# Side-chain preferences at a nanobody interface with a YopX domain protein

The target, an archaeal YopX domain-containing protein, is represented by this sequence: MNKLKFRAHIKHLDLTWYVDRINFDTQEVVFIYQTYFTQGGEYIFKFGEVEIMQFIGLKDKDDIEIYEGDIIRTQIKIDGNDTFEIKYEESVGMFIGKPHKRDGEAFMFSMMKAGLPRPKNIQIEIIGDIYSQD

The starting binder is a 118-residue nanobody: QVQLVEYGGGSVQAGGYLRLSCVASGSSIFGYIMGWYRQAPGKERELVASINSYGIAEYADSVKGRFTISRDNAKNTVYLQMNSLKPEDTAVYYCAAAKERDFDFAYWGQGTQVTVSS

Predicted complex (target, then binder):
């Protein structure tokens, strides 16, 4: 399975979409937008025009790919919180869920594994991202 | 799994309007392309409108300018505003969902009847 996938937020359009490719020589991000009714087109933006978000290599309970900047809901509250923003935490070198609404303990993806104090079946669900907060 | 229920169907005279809603449960509709299909008696089911998680909407030519799809992710609901209705809009309307990268509508409501009389 290809784990090297990206989503990017186009700042001046306030629009987020899936990246087709990244050109490091030209410092550009390329989108291909495809529709049900018309053939889409190729759209190109400079690195400074976008915020790039990485696929974290994991999926939610509905098999939807989780990206950096997604907001997830957990079925079990963790330190009173059930909504978390997916963020790369440099101090531990991994993606974590930072509490979205109020301060508290982070959601750690290790909480989903068997043999931990919490059951491995802690389900998570993507409910939005930091650019589409409702 | 996401489950979809349509509301708002009914009978209306030509030139009238209706607003359909599709309430989702079991899952957030964020990350799904939402669509409205319709099926008239004896005809194949056709896609009428679609809208992605970020609000980009597209329409079949036969309804462009008359129908508007919208979504409210916080309410887990999708709408179809149908204006300037014509007898040929008479059909069962279905709400459908596809995972955004799949493009294949895998989840369906049971449908709501729309009848437009002249």
């Amino acid at each position: 399975m290809n784990k090297l996938k990206f989503r990017a937020h186009i700042k001046h359009l306030d629009l987020t979409w899936y990246v087709d490719r990244i050109n490091f020589d030209t410092q550009e991000v390329v989108f291909i937008y495809q529709t049900y009714f018309t053939q889409g087109g190729e759209y190109i933006f400079k690195f400074g025009e976008v915020e790039i978000m990485q696929f974290i290599g994991l999926k939610d309970k509905d098999d939807i790919e989780i990206y950096e900047g997604d907001i997830i809901r957990t079925q079990i509250k963790i330190d009173g919180n059930d909504t978390f923003e997916i963020k790369y935490e440099e101090s531990v070198g991994m993606f974590i869920g930072k509490p979205h609404k109020r301060d508290g303990e982070a959601f750690m993806f290790s909480m989903m594994k068997a043999g931990l104090p919490r059951p491995k079946n802690i389900q998570i669900e993507i409910i939005g991202d930091i650019y589409s907060q409702d | 799994q996401v489950q979809l229920v349509e509301y708002g169907g009914g009978s209306v005279q030509a030139g009238g309007y209706l607003r359909l809603s599709c309430v989702a449960s079991g899952s957030s509709i964020f990350g799904y392309i939402m669509g409205w299909y319709r099926q008239a008696p004896g005809k194949e089911r056709e896609l009428v409108a679609s809208i992605n998680s970020y609000g980009i909407a597209e329409y079949a030519d036969s309804v462009k300018g008359r129908f508007t799809i919208s979504r409210d992710n916080a309410k887990n609901t999708v709408y179809l505003q149908m204006n300037s209705l014509k007898p040929e809009d008479t059909a069962v309307y279905y709400c459908a969902a596809a995972k955004e990268r799949d493009f294949d509508f895998a989840y369906w409501g049971q449908g709501t009847q729309v009848t437009v009389s002249s």

Numbering is sequential along each chain and follows no antibody scheme. All structures are predicted, and each effect comes from comparing computed interfaces rather than from measurement.

The site spans strands and loops. The binder's CDR1 lies along target E125 to D129 and the target loop bearing K61, D62 and I64. CDR2 meets the target strand from L15 to W17, while CDR3 reaches target Y18, D62 and E65. Residues from all three CDRs and the framework gather around target T35, Y36 and F37. Each mutant is compared with the reference, the best design up to that point.

## 1. M34->S

Predicted affinity following M34->S falls sharply from that of the starting design, which remains the reference. Binder M34, in CDR1, has no consistent contact with the target, yet the serine mutant cannot be placed reliably. This position usually points into the nanobody core, so a small polar residue may leave CDR1 poorly supported.

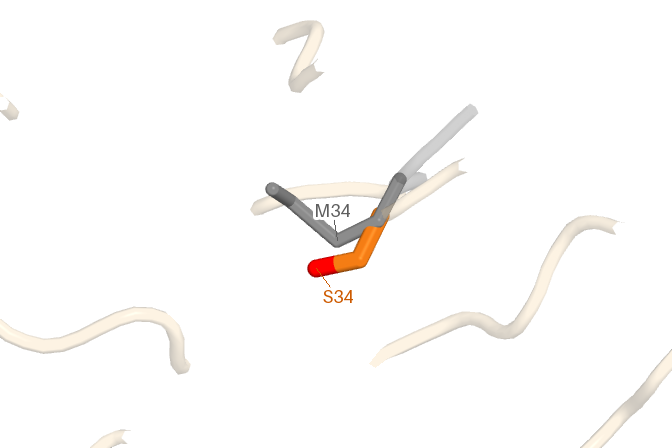
M34->S is shown with the old side chain in gray and the new in orange; target residues, blue in close-ups, are too distant to appear here. Only one of the repeated predictions is pictured each time, with dashes for its possible hydrogen bonds; the text follows the consensus of the predictions, so the two can differ.

## 2. E58->D

For the E58->D mutant, we expect stronger binding than for the reference. Binder E58, in CDR2, hydrogen-bonds to target T35 and rests against target T35 and F37. Aspartate keeps these contacts and adds a hydrogen bond to target T38, suggesting that the shorter acid fits the loop's hydroxyl groups better. Although binder E100 loses its hydrogen bond to target Y18 and binder F103 leaves target Q34, the mutation is carried forward.

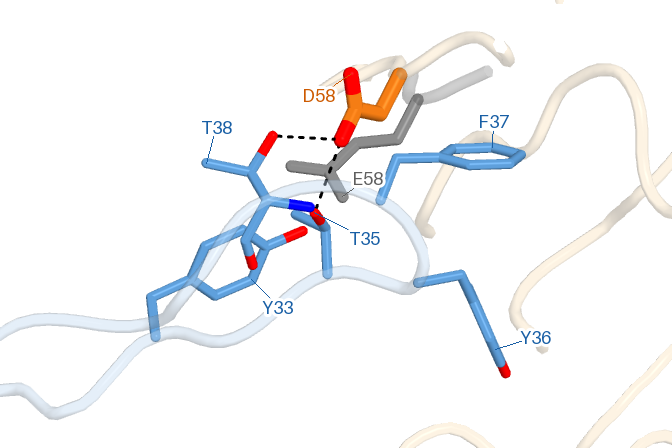
E58->D is shown with target T35, F37 and T38.

## 3. R101->E

The R101->E mutation is predicted to compromise affinity severely and is discarded. Binder R101, in CDR3, lies against target Y18 and forms a salt bridge with target E65. Glutamate loses both interactions and puts a negative charge beside that same acid, so repulsion is a plausible contributor in this background. Binder N52, Y54 and E100 also withdraw from target W17, which binder I56 now touches.

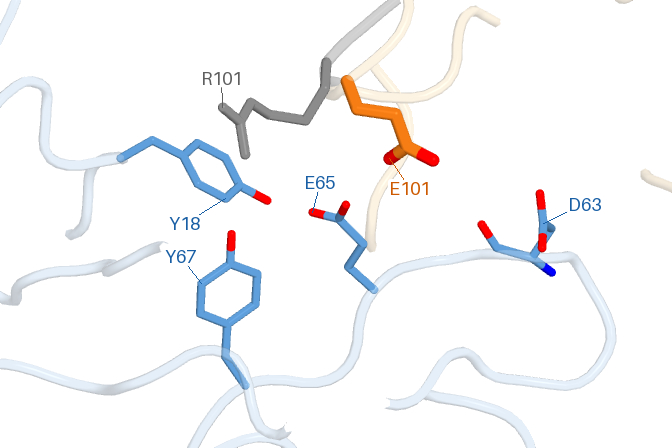
R101->E is shown with target Y18, E65 and Y67.

## 4. Y54->T

Judged against the reference, the Y54->T mutant has a looser modelled hold on the target. In CDR2, binder Y54 contacts target T16, W17 and S132 and hydrogen-bonds to target D129. Threonine retains only the contact with target T16, probably because it is too short to span these separate parts of the surface. Tyrosine stays.

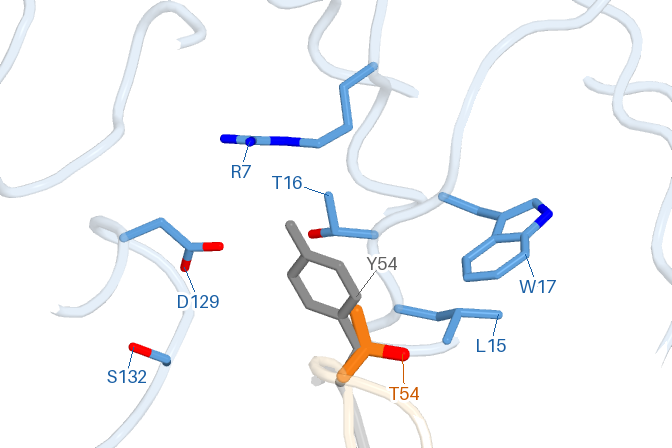
Y54->T is shown with target T16, W17, D129 and S132.

## 5. N52->P

Relative to the reference, N52->P is predicted to bind about equally well, and it is not adopted. Binder N52, in CDR2, sits against target W17 and hydrogen-bonds to target Y33, whereas proline makes no persistent contact. Binder Y54 gains contact with target R7 as binder E100 leaves target W17. The asparagine's interactions thus appear dispensable, or are offset elsewhere.

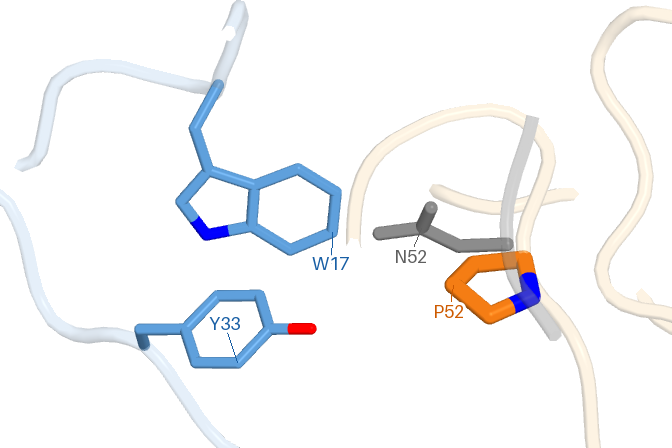
N52->P is shown with target W17 and Y33.

## 6. K99->G

Computed affinity decreases greatly after K99->G, so lysine is retained. Binder K99, in CDR3, donates a hydrogen bond to the backbone of target D62, and with glycine no dependable binding orientation emerges. Losing that bond and making the loop more flexible could both contribute.

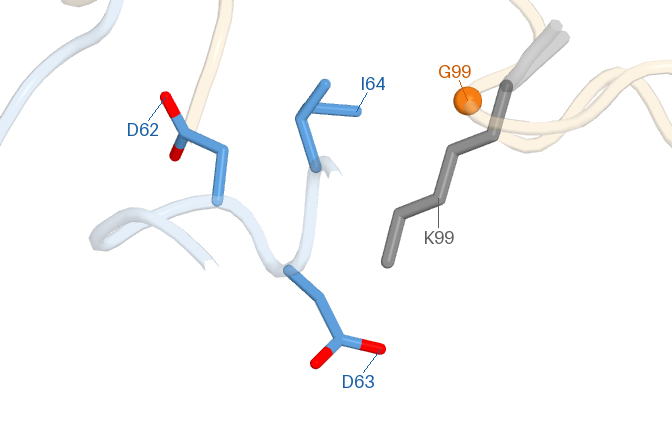
K99->G is shown with target D62, D63 and I64.

## 7. G31->R/R101->E/D102->G

For G31->R/R101->E/D102->G, binding is expected to be stronger than the reference's, and all three mutations are carried forward. Binder G31, in CDR1, has no lasting target contact. Arginine there lies against target I64, hydrogen-bonds to the backbone of target E65 and forms a salt bridge with target D70, although it also approaches the positive target R7.

In CDR3, binder E101 keeps contact with target Y18 but gives up the salt bridge to target E65, while position 102 engages the target neither before nor after. Elsewhere, binder F30 reaches target S132, binder Y54 reaches target L15, binder D58 bonds to the backbone of target F37, and binder I33 leaves target Y36. The new arginine is an attractive explanation, but this mutant alone cannot apportion credit.

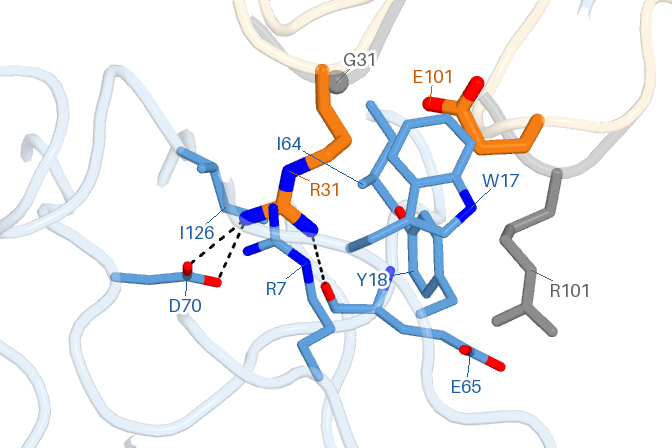
G31->R and R101->E are shown with target R7, Y18, I64, E65 and D70.

## 8. F30->L/S50->R/E100->N

Together, F30->L/S50->R/E100->N greatly compromise predicted affinity, and none is kept. Binder F30, in CDR1, covers target I126 to D129 and S132, whereas leucine reaches only target I126 and G128. In CDR2, binder S50 grazes target Y36, and arginine merely brushes target Q34 to Y36. In CDR3, binder N100 loses the glutamate's faint contact with target Y18.

Binder R31 gains a salt bridge to target D129, but binder S28 and Y32 lose packing. Poorer seating of CDR1 may matter, although the three effects cannot be separated.

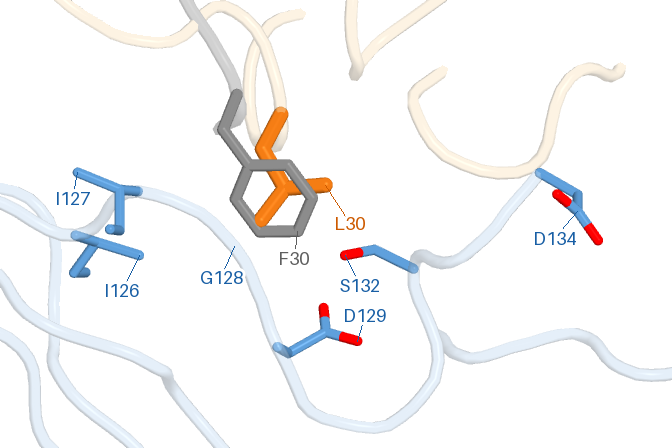
F30->L is shown with target I126, I127, G128, D129 and S132.

## 9. S28->L

Against the reference, the modelled hold of S28->L is far looser, and serine remains. Binder S28, in CDR1, touches target E125 and I127 and makes a backbone hydrogen bond to the former. Leucine keeps the packing but loses the bond. Binder S27 also loses its hydrogen bond to target K61, and binder F30 leaves target D129 and S132. The added bulk probably displaces the loop, at a cost that a new salt bridge from binder R31 to target D129 does not repay.

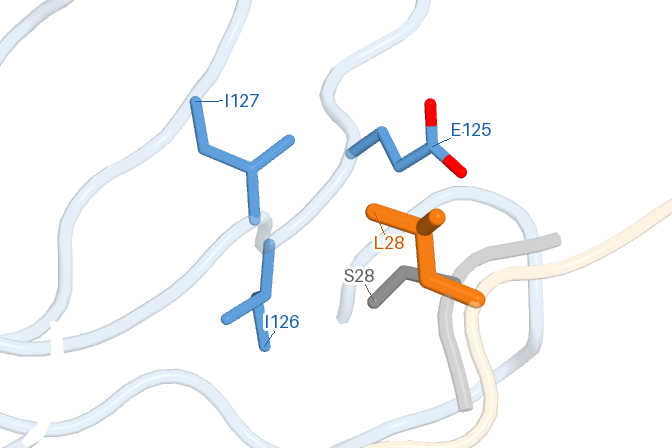
S28->L is shown with target E125, I126 and I127.

## 10. Y32->D

Y32->D is predicted to bind far worse than the reference and is dropped. Binder Y32, in CDR1, leans on target I64, while the aspartate mutant yields no trustworthy arrangement of the complex. A short acid is probably a poor substitute for an aromatic ring beside this hydrophobic residue, especially with target D62 nearby.

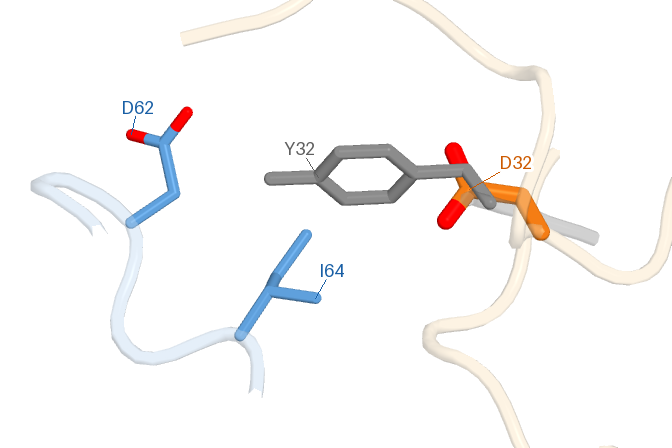
Y32->D is shown with target D62 and I64.

## 11. F30->W

Following F30->W, computed affinity drops steeply, leaving the reference unchanged. Tryptophan at this CDR1 position still lies over target I126, I127 and G128, but misses target D129 and S132, which phenylalanine reaches. Since the larger ring covers less of the site, shape seems to matter more here than hydrophobic bulk.

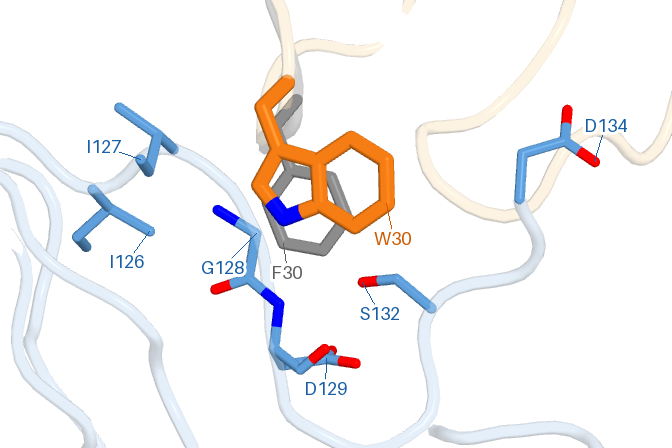
F30->W is shown with target I126 through D129 and S132.

## 12. R31->G

For the R31->G reversion, we expect much weaker binding than for the reference. It removes the CDR1 side chain that contacts target I64, the backbone of target E65 and target D70, and the binder's placement becomes uncertain. Because binder E101 and G102 remain, this mutant isolates the arginine and supports its importance in that background. Its contacts apparently outweigh any repulsion from target R7, and it is retained.

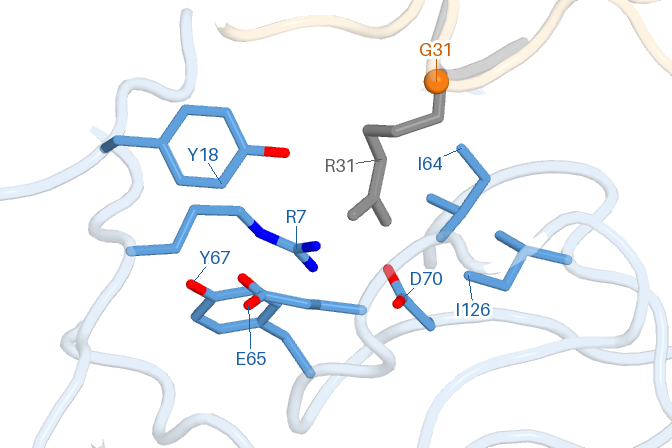
R31->G is shown with target R7, I64, E65 and D70.

## 13. E100->I

The E100->I mutation lowers predicted affinity and is not kept. Binder E100, in CDR3, only skims target Y18, whereas isoleucine packs against the ring. However, binder E101 loses its own contact with that tyrosine, and binder Y54 leaves target L15. The local hydrophobic gain may therefore come at the expense of the wider fit.

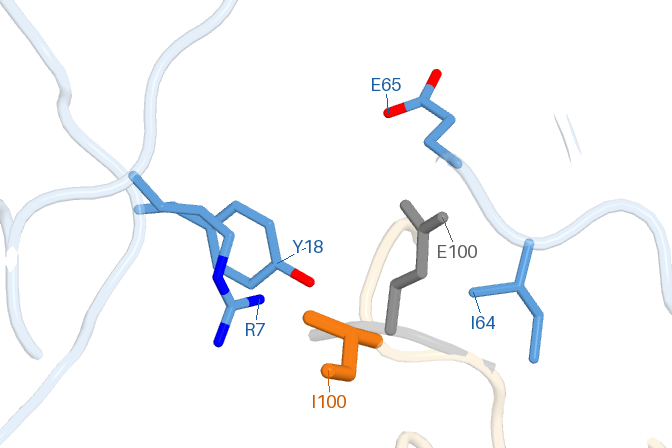
E100->I is shown with target R7, Y18, I64 and E65.

## 14. Y32->R

Compared with the reference, Y32->R has a much looser predicted hold on the target. This CDR1 residue exchanges packing against target I64 for a salt bridge with target D62, while binder K99 loses its hydrogen bond to that aspartate's backbone. Binder I56 and E100 gain contacts with target W17 and I64, respectively, and binder Y54 leaves target L15. As both charges fare badly at position 32, the tyrosine's packing seems the valuable feature, and it stays.

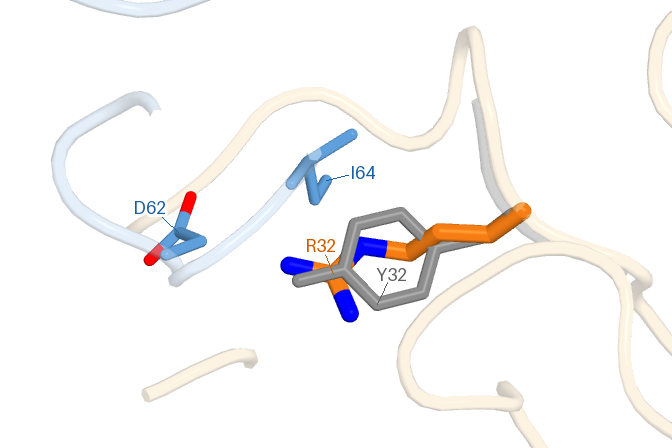
Y32->R is shown with target D62 and I64.

## 15. N52->P

Relative to the present reference, N52->P is predicted to bind better, and it is carried forward. Proline, like the asparagine it replaces in CDR2, now rests against target W17. Binder I33 regains target Y36 and binder K99 gains target I64, although binder I56 leaves target Y33 and binder D58 loses its bond to the backbone of target F37.

Proline restricts the backbone and may stabilize a useful loop shape. The same mutation is neutral in mutant 5, before G31->R/R101->E/D102->G, so any such benefit appears to depend on the surrounding sequence.

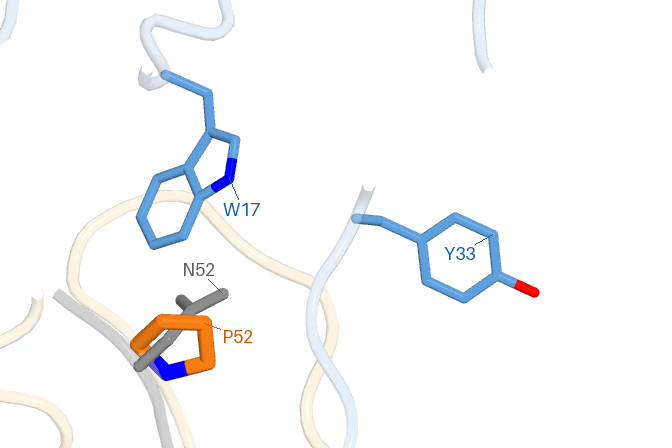
N52->P is shown beside target W17 and Y33.

## 16. K99->F

Modelled affinity following K99->F falls far below that of the reference, and the mutation is rejected. Phenylalanine preserves this CDR3 position's contact with target I64 but cannot hydrogen-bond to the backbone of target D62. Binder I33 and S50 also leave target Y36, and binder P52 leaves target W17, despite new contacts from binder R31 and D58. Taken with the glycine mutant, this suggests that lysine's amino group supplies something that bulk cannot.

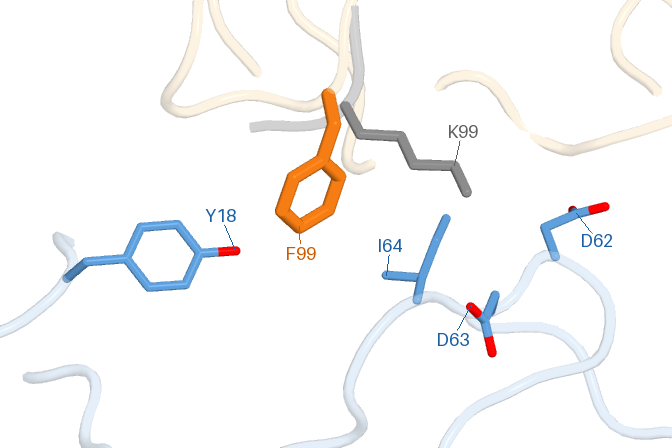
K99->F is shown with target Y18, D62, D63 and I64.

## The resulting design and the target's preferences

The best design combines G31->R/N52->P/E58->D/R101->E/D102->G. It is predicted to bind far better than the starting nanobody, and its interface is modelled with confidence.

Its sequence is: QVQLVEYGGGSVQAGGYLRLSCVASGSSIFRYIMGWYRQAPGKERELVASIPSYGIADYADSVKGRFTISRDNAKNTVYLQMNSLKPEDTAVYYCAAAKEEGFDFAYWGQGTQVTVSS

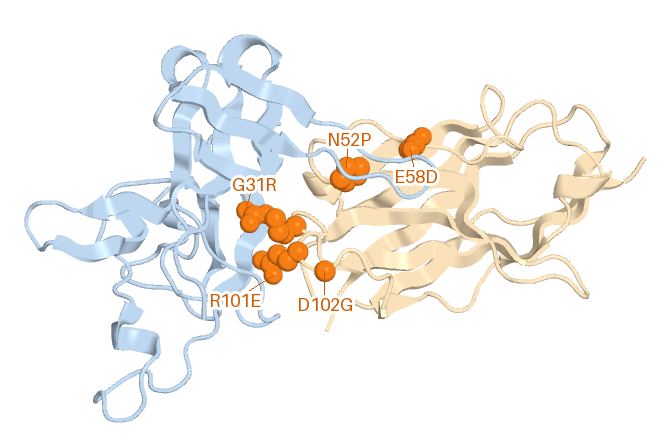
The final complex is shown with the target in pale blue, the binder in pale orange and the side chains that differ from the start as orange spheres.

The predictions favor a closely fitted CDR1. A small serine at binder position 28 allows backbone bonding to target E125, and phenylalanine at 30 covers the target strand from I126 to D129. Arginine at binder position 31 pairs with target D70, while tyrosine at 32 rests on target I64. From CDR3, lysine at 99 bonds to the backbone of target D62.

In CDR2, the predictions favor tyrosine over threonine at 54, the shorter acid at 58 beside target T35, and proline at 52 against target W17 once the other mutations are present. Binder I33, L47, A60, F103 and F105 provide a hydrophobic surface for target Y36 and F37, although no mutant tests them.

The changes to avoid, on this computed evidence, are added bulk at binder positions 28 and 30, charge at 32, isoleucine at 100, and loss of K99 or the probably structural M34. Glutamate at binder position 101 also deserves caution: it is strongly disfavored alone, is accepted only alongside R31 and G102, and still lies near the like-charged target E65 in the final model.